# Fitting a minibinder to HypA

How can one small protein satisfy exposed strand edges, greasy patches and charged side chains all at once? This site on the bacterial hydrogenase maturation factor HypA presents all three, and each calls for different chemistry: backbone hydrogen bonds, close nonpolar packing or a compatible charge.

Target sequence: MHELPVTESILTIALRYAEREHATSISDLYLVIGDLSSIVDESVQFYWDIISRDTIAEGATLHFERTPMQMVCFDCGKTYRPEPGTLSCPGCGSTIVQVAGGEDFRLEAITVEKDENTEKANEAAPSVDGVIEET

Starting minibinder, 84 residues: QKKKKYIIFPPKRLASLKPSPKRQFEKFIEYLDKNGFLEKSKEEDVIKVIENQLKFMEKRAKEEGEKEEDEIVIEENAIVIEIN

Backbone model:
Amino acid sequence: MHELPVTESILTIALRYAEREHATSISDLYLVIGDLSSIVDESVQFYWDIISRDTIAEGATLHFERTPMQMVCFDCGKTYRPEPGTLSCPGCGSTIVQVAGGEDFRLEAITVEKDENTEKANEAAPSVDGVIEET
Amino acid sequence: QKKKKYIIFPPKRLASLKPSPKRQFEKFIEYLDKNGFLEKSKEEDVIKVIENQLKFMEKRAKEEGEKEEDEIVIEENAIVIEIN
Repeated sequence: MHELPVTESILTIALRYAEREHATSISDLYLVIGDLSSIVDESVQFYWDIISRDTIAEGATLHFERTPMQMVCFDCGKTYRPEPGTLSCPGCGSTIVQVAGGEDFRLEAITVEKDENTEKANEAAPSVDGVIEET
Repeated sequence: QKKKKYIIFPPKRLASLKPSPKRQFEKFIEYLDKNGFLEKSKEEDVIKVIENQLKFMEKRAKEEGEKEEDEIVIEENAIVIEIN
């Protein structure tokens, strides 16, 4: 459930950037998921396969990069990745520690394909004109 | 027929989630449980760390208001690089 709106947002944004570049397809999406994220990559993939149909993103490969949970110690400043069996700071033994990494979920990048002619056609026209018929 | 590939880097917060303070704390507790920290770690240390993390969550919630929703931020500028 939580993954569907997130996946819809990623699709919408990817399509918007692809359209801005006049791309003919989106081939890859690069996603970052932290260890502390509630987002499950298999669920994102499941919804992606459904909602991307009939768009230029259909068939695109999703790449998931995991980032580790990290903590920072407020007594000595050490940043560390805790291991099971120990939560305290490995440098000084303090328990005054806070989560400092692994909370992200974001779209990092997409790759798109463009026809050579589309790329050229886009360059010039000032547009808009805003041709407004008013008075 | 002839196609070129481009990589687009959206602004960092274009499609990111910013979890609420409560959800952030809940995910931390789930992570500790799932990965064996609650079972294998010294109980005294676990309790102290959880208490400190709860204090940080409460401070963040006070500073940010009582939002319960994840937030997506949209920015306009992206970096585009031709590849291949």

All structures here are computed models, and the binding outcomes are predicted from them rather than measured. Each trial edits the parent, the best design so far. Target residues are marked as such, and all others belong to the binder.

## Trial 1: Phe37Tyr

Q: In which direction, if any, does Phe37Tyr move predicted binding?

A: Downward: predicted binding deteriorates, and the parent stays. Loop residue Phe37 rests against target Pro82, Glu83, Pro84 and Leu87. Tyrosine keeps these contacts and adds a hydrogen bond to the backbone of target Pro82. That bond may not repay the cost of stripping water from the hydroxyl.

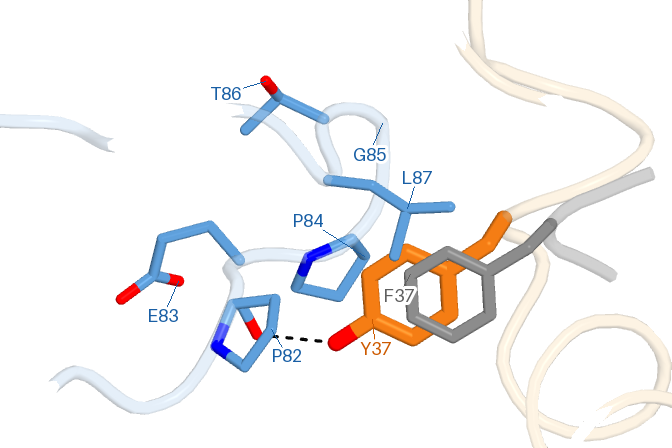
Phe37Tyr beside target Pro82 through Leu87, with the old side chain gray, the new one orange and target residues blue. In every panel, a dashed line is a polar contact in that particular model; the description keeps to bonds found in a majority of the models.

## Trial 2: Gln24Asn

Q: Is the Gln24Asn variant predicted to bind more strongly?

A: No, it appears comparable and is not kept. Gln24, in the first helix, lies against target Glu103 and hydrogen-bonds to it. The shorter asparagine hardly reaches that residue, suggesting the bond is dispensable.

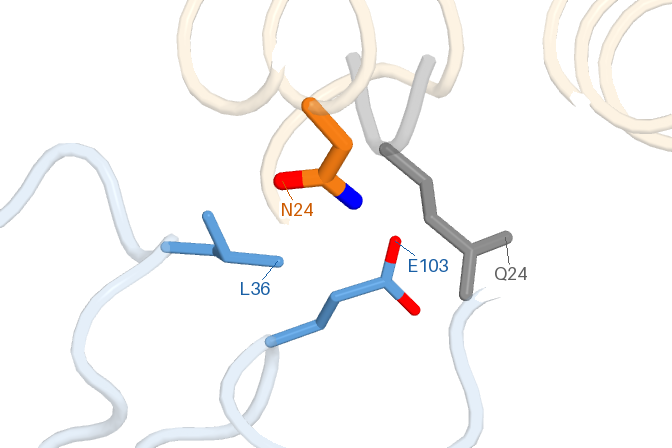
Gln24Asn with target Leu36 and Glu103.

## Trial 3: Leu32Lys

Q: What does Leu32Lys do to the modelled interaction?

A: It loosens it, so the parent stands. Leu32, in the first helix, meets target Leu87. The lysine variant yields no reliable bound arrangement to inspect, but a charge is plausibly unwelcome at this nonpolar contact.

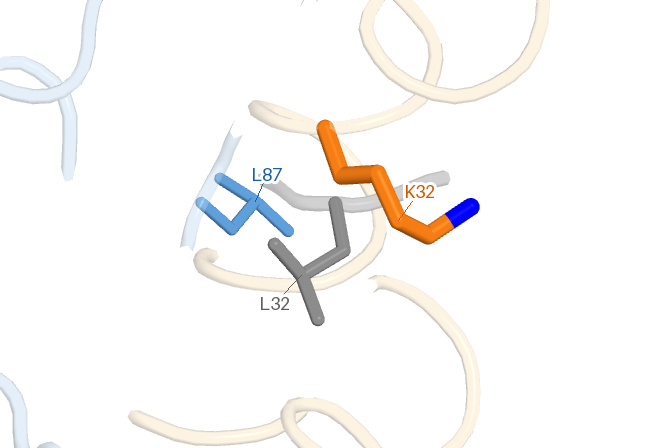
Leu32Lys with target Leu87.

## Trial 4: Tyr6Glu and Ser41His

Q: Do Tyr6Glu and Ser41His together leave predicted binding intact?

A: Yes, essentially untouched, and neither is carried forward. In the first strand, Glu6 keeps the backbone pairing with target Val112 and forms a salt bridge with target Lys114, but approaches the like charge of target Glu21. In a loop, His41 loses serine's hydrogen bond to the backbone of target Gly85, while Asp45 gains hydrogen bonds nearby. Gains and losses may cancel.

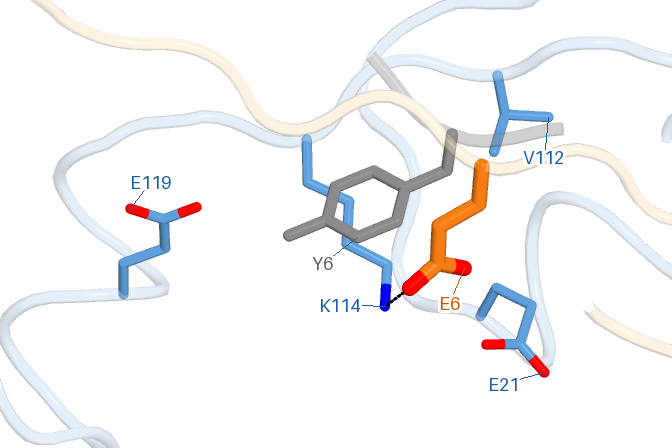
Tyr6Glu with target Glu21, Val112, Lys114 and Glu119.

## Trial 5: Phe56Met

Q: Could you tell me whether Phe56Met improves predicted affinity?

A: No, predicted affinity is steady, and the parent remains. Phe56, in the second helix, touches target Phe74 and Gln98. Methionine retains only the latter, so the contact between aromatic rings seems to contribute little.

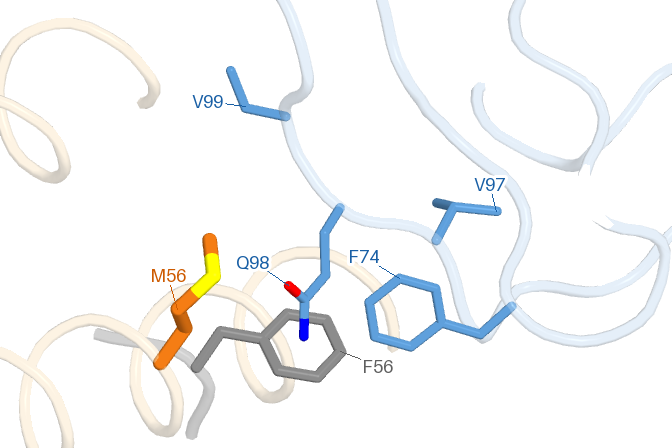
Phe56Met with target Phe74, Val97, Gln98 and Val99.

## Trial 6: Ala15Val

Q: Does Ala15Val tend to improve or spoil predicted binding?

A: It improves it, and the variant becomes the parent. Ala15, in the second strand, touches target Ile13 and Leu107 and pairs with the latter's backbone. Valine preserves all this and also reaches target Ser9 and Ile10. Its branched side chain suits a strand and probably fills spare room against the target helix.

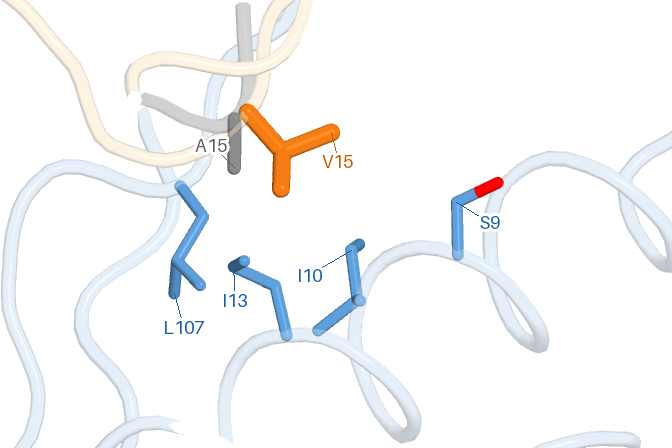
Ala15Val with target Ser9, Ile10, Ile13 and Leu107.

## Trial 7: Phe56His

Q: Which way, if either, does Phe56His shift predicted binding?

A: Neither way, so phenylalanine stays. Histidine gives up target Phe74 but remains against target Gln98 and hydrogen-bonds to it. As with methionine, the position looks tolerant.

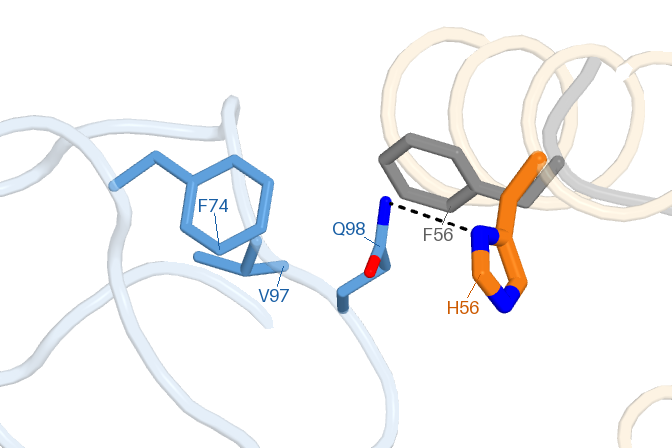
Phe56His with target Phe74, Val97 and Gln98.

## Trial 8: Phe9Leu and Arg13Phe

Q: Is a variant with Phe9Leu and Arg13Phe predicted to bind more strongly?

A: Yes, it appears to, and both edits enter the parent. Loop residue Arg13 lies against target Arg106, putting two positive charges together. Phenylalanine keeps the contact without the repulsion. In the first strand, Leu9 only grazes target Ala109, where Phe9 rested. Charge relief is a plausible explanation, but neither edit is tested alone.

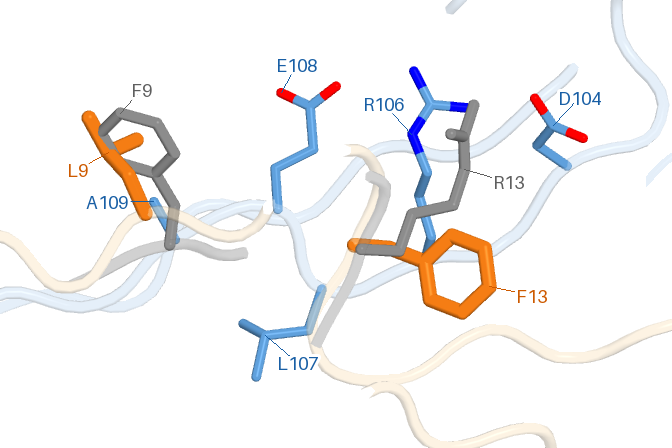
Arg13Phe and Phe9Leu with target Asp104 and Arg106 through Ala109.

## Trial 9: Phe28Met

Q: What does Phe28Met do to the computed interaction?

A: Nothing notable; it holds, and the parent is unchanged. Phe28, in the first helix, sits on target Met71 and Val99, whereas methionine merely brushes target Leu36 and Val99. The contacts do not explain why this loss is tolerated.

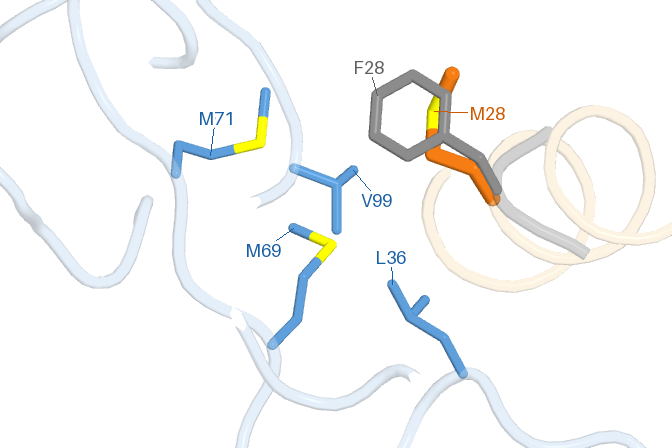
Phe28Met with target Leu36, Met69, Met71 and Val99.

## Trial 10: Pro19Met

Q: Does Pro19Met leave predicted binding intact?

A: Yes, and it improves it, giving a new parent. Loop residue Pro19 scarcely reaches target Glu103, while methionine settles against both that residue and target Ser37. Elsewhere, Glu76 gains packing with target Ile13 and Arg16 and a salt bridge with target Arg20. The benefit may come from longer reach, from these distant adjustments, or both.

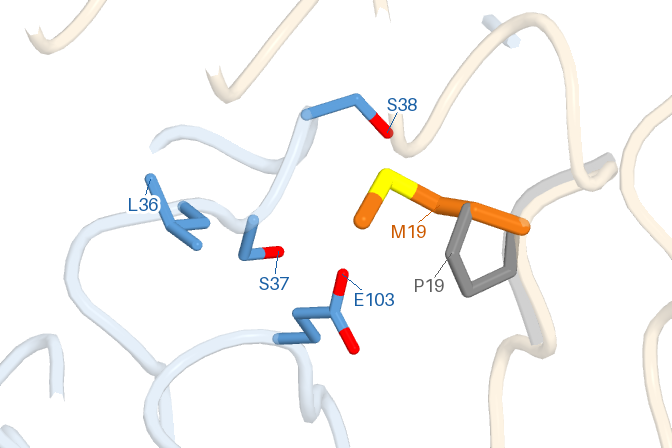
Pro19Met with target Leu36, Ser37, Ser38 and Glu103.

## Trial 11: Arg23Leu

Q: Could you say whether Arg23Leu improves predicted affinity?

A: No, predicted affinity drops, and arginine stays. Arg23, in the first helix, only skims target Met1. Leucine gains contact with target Ser38, but Glu76 loses the packing and salt bridge it has just acquired. The cost may therefore be indirect.

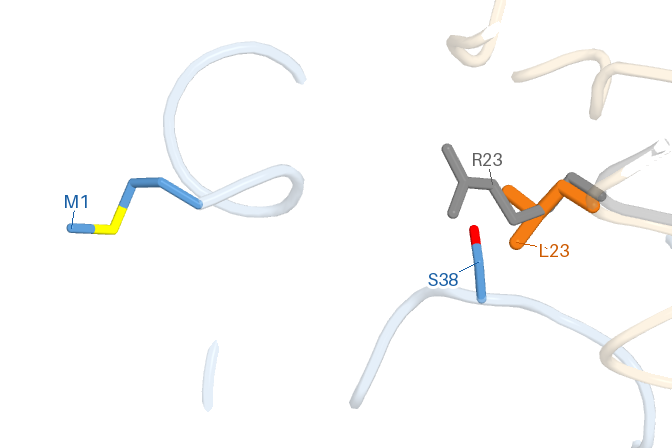
Arg23Leu with target Met1 and Ser38.

## Trial 12: Glu76Trp

Q: Is Glu76Trp expected to improve or spoil binding?

A: It is expected to spoil it, so the edit is dropped. Loop residue Glu76 forms salt bridges with target Arg16 and Arg20. Tryptophan still lies against target Ile13 and Arg16, and its backbone hydrogen-bonds to target Tyr17, but both bridges vanish. Negative charge seems more useful here than bulk.

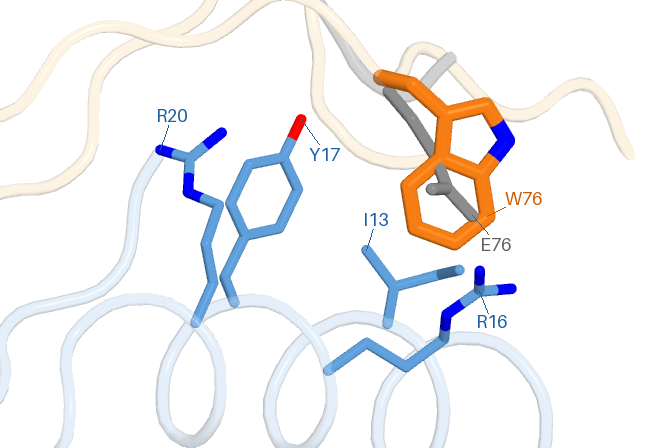
Glu76Trp with target Ile13, Arg16, Tyr17 and Arg20.

## Trial 13: Val15Trp and Tyr31Phe

Q: In which direction, if any, do Val15Trp and Tyr31Phe move predicted binding?

A: Downward: it deteriorates, and neither edit is kept. Trp15 retains valine's contacts, adds target Val6, Phe105 and Arg106, and hydrogen-bonds to target Ser9. In the first helix, Phe31 meets target Asp35, Leu36 and Met69, as tyrosine does. However, Pro10, Met19 and Ile72 each lose packing. The large ring may push the partners apart, though the missing tyrosine hydroxyl could also matter.

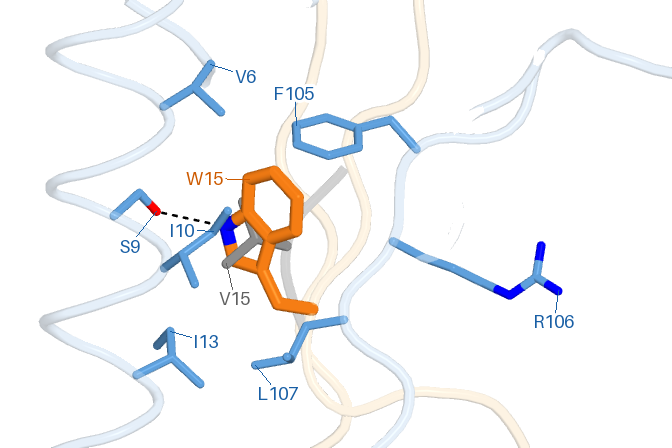
Val15Trp with target Val6, Ser9, Ile10, Ile13 and Phe105 through Leu107.

## Trial 14: Arg23Val

Q: Is the Arg23Val variant predicted to bind more strongly?

A: No, it is predicted to bind far more weakly, and the parent stands. Valine trades a glancing contact with target Met1 for one with target Ser38, and Glu76 again loses its packing against target Ile13 and Arg16. As with leucine, removing arginine may alter how the binder sits. Valine's poor fit to helices could add to the cost, whose size the local contacts do not explain.

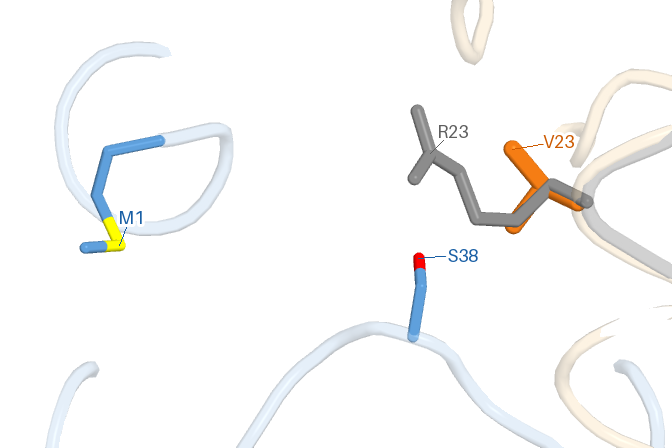
Arg23Val with target Met1 and Ser38.

## Trial 15: Asp70Phe

Q: What does Asp70Phe do to the modelled interaction?

A: It loosens it greatly, so aspartate stays. Loop residue Asp70 makes only faint contact with target Met1 and Ser38. Phenylalanine lodges against target Pro5 and Val6, but Lys5 loses its salt bridge with target Asp28. Leu14 also loses its contact with target Tyr17 and its backbone pairing with target Leu107. The new packing may pull the binder's strands out of place.

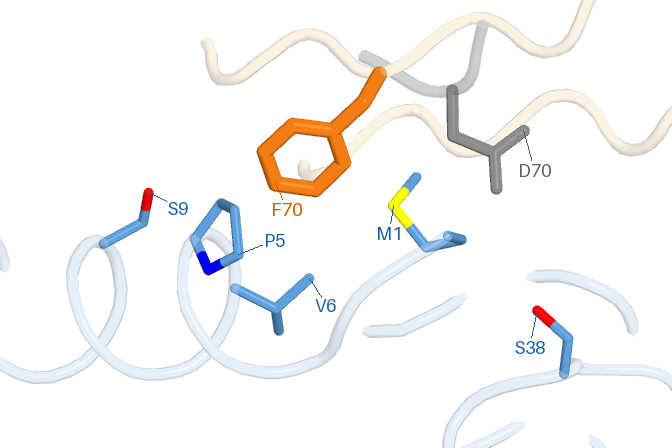
Asp70Phe with target Met1, Pro5, Val6, Ser9 and Ser38.

## Trial 16: Phe28Leu

Q: Does Phe28Leu leave predicted binding intact?

A: No, it impairs it, and the parent remains. Leucine keeps target Val99 but loses target Met71, while Lys27 and Glu76 also lose packing. Methionine gives up the same target methionine without penalty in an earlier parent, so that loss alone is an unlikely cause. Perhaps a flexible chain adapts where branched leucine cannot.

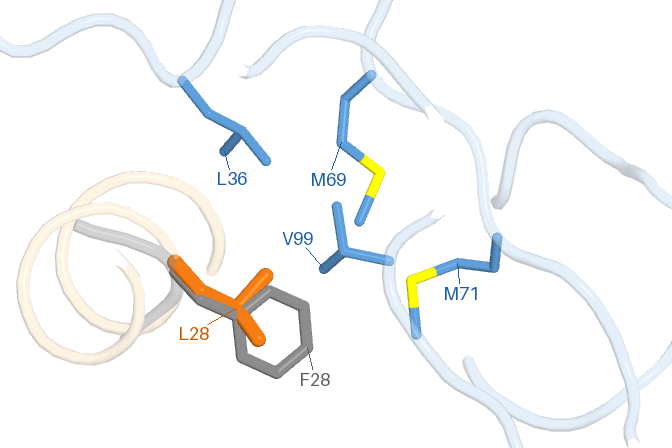
Phe28Leu with target Leu36, Met69, Met71 and Val99.

## What HypA wants from a binder

The best design carries Phe9Leu, Arg13Phe, Ala15Val and Pro19Met. It is predicted to bind far better than the start, with a confidently modelled interface.

Final sequence: QKKKKYIILPPKFLVSLKMSPKRQFEKFIEYLDKNGFLEKSKEEDVIKVIENQLKFMEKRAKEEGEKEEDEIVIEENAIVIEIN

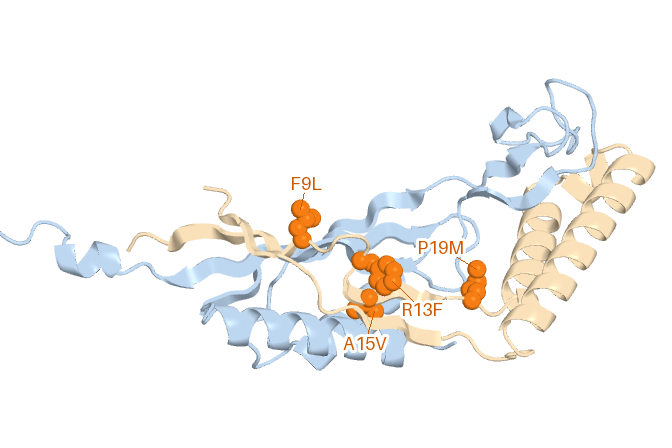
The final complex, with the target pale blue, the binder pale orange and side chains that differ from the start as orange spheres.

The predictions favor a binder built on backbone pairing. Lys4, Tyr6 and Ile8 pair with target Lys114, Val112 and Ile110, while Leu14, Val15 and Leu17 pair along target Leu107 and Phe105. Phe28, Tyr31, Leu32, Phe37 and Val49 supply largely nonpolar packing, the last three around target Leu87.

Among side chains, the predictions favor compact valine at binder position 15, methionine at 19, and a negative charge at 76 facing target Arg16 and Arg20. They also favor phenylalanine at 13, beside target Arg106, together with leucine at 9. Positions 24 and 56 tolerate the replacements tried, and 28 accepts phenylalanine or methionine.

They disfavor lysine at 32, tyrosine at 37, leucine at 28, tryptophan at 76, and Val15Trp combined with Tyr31Phe. They also favor keeping Arg23 and Asp70: although these residues hardly meet the target, every nonpolar replacement tried weakens predicted binding, even when it adds local contact.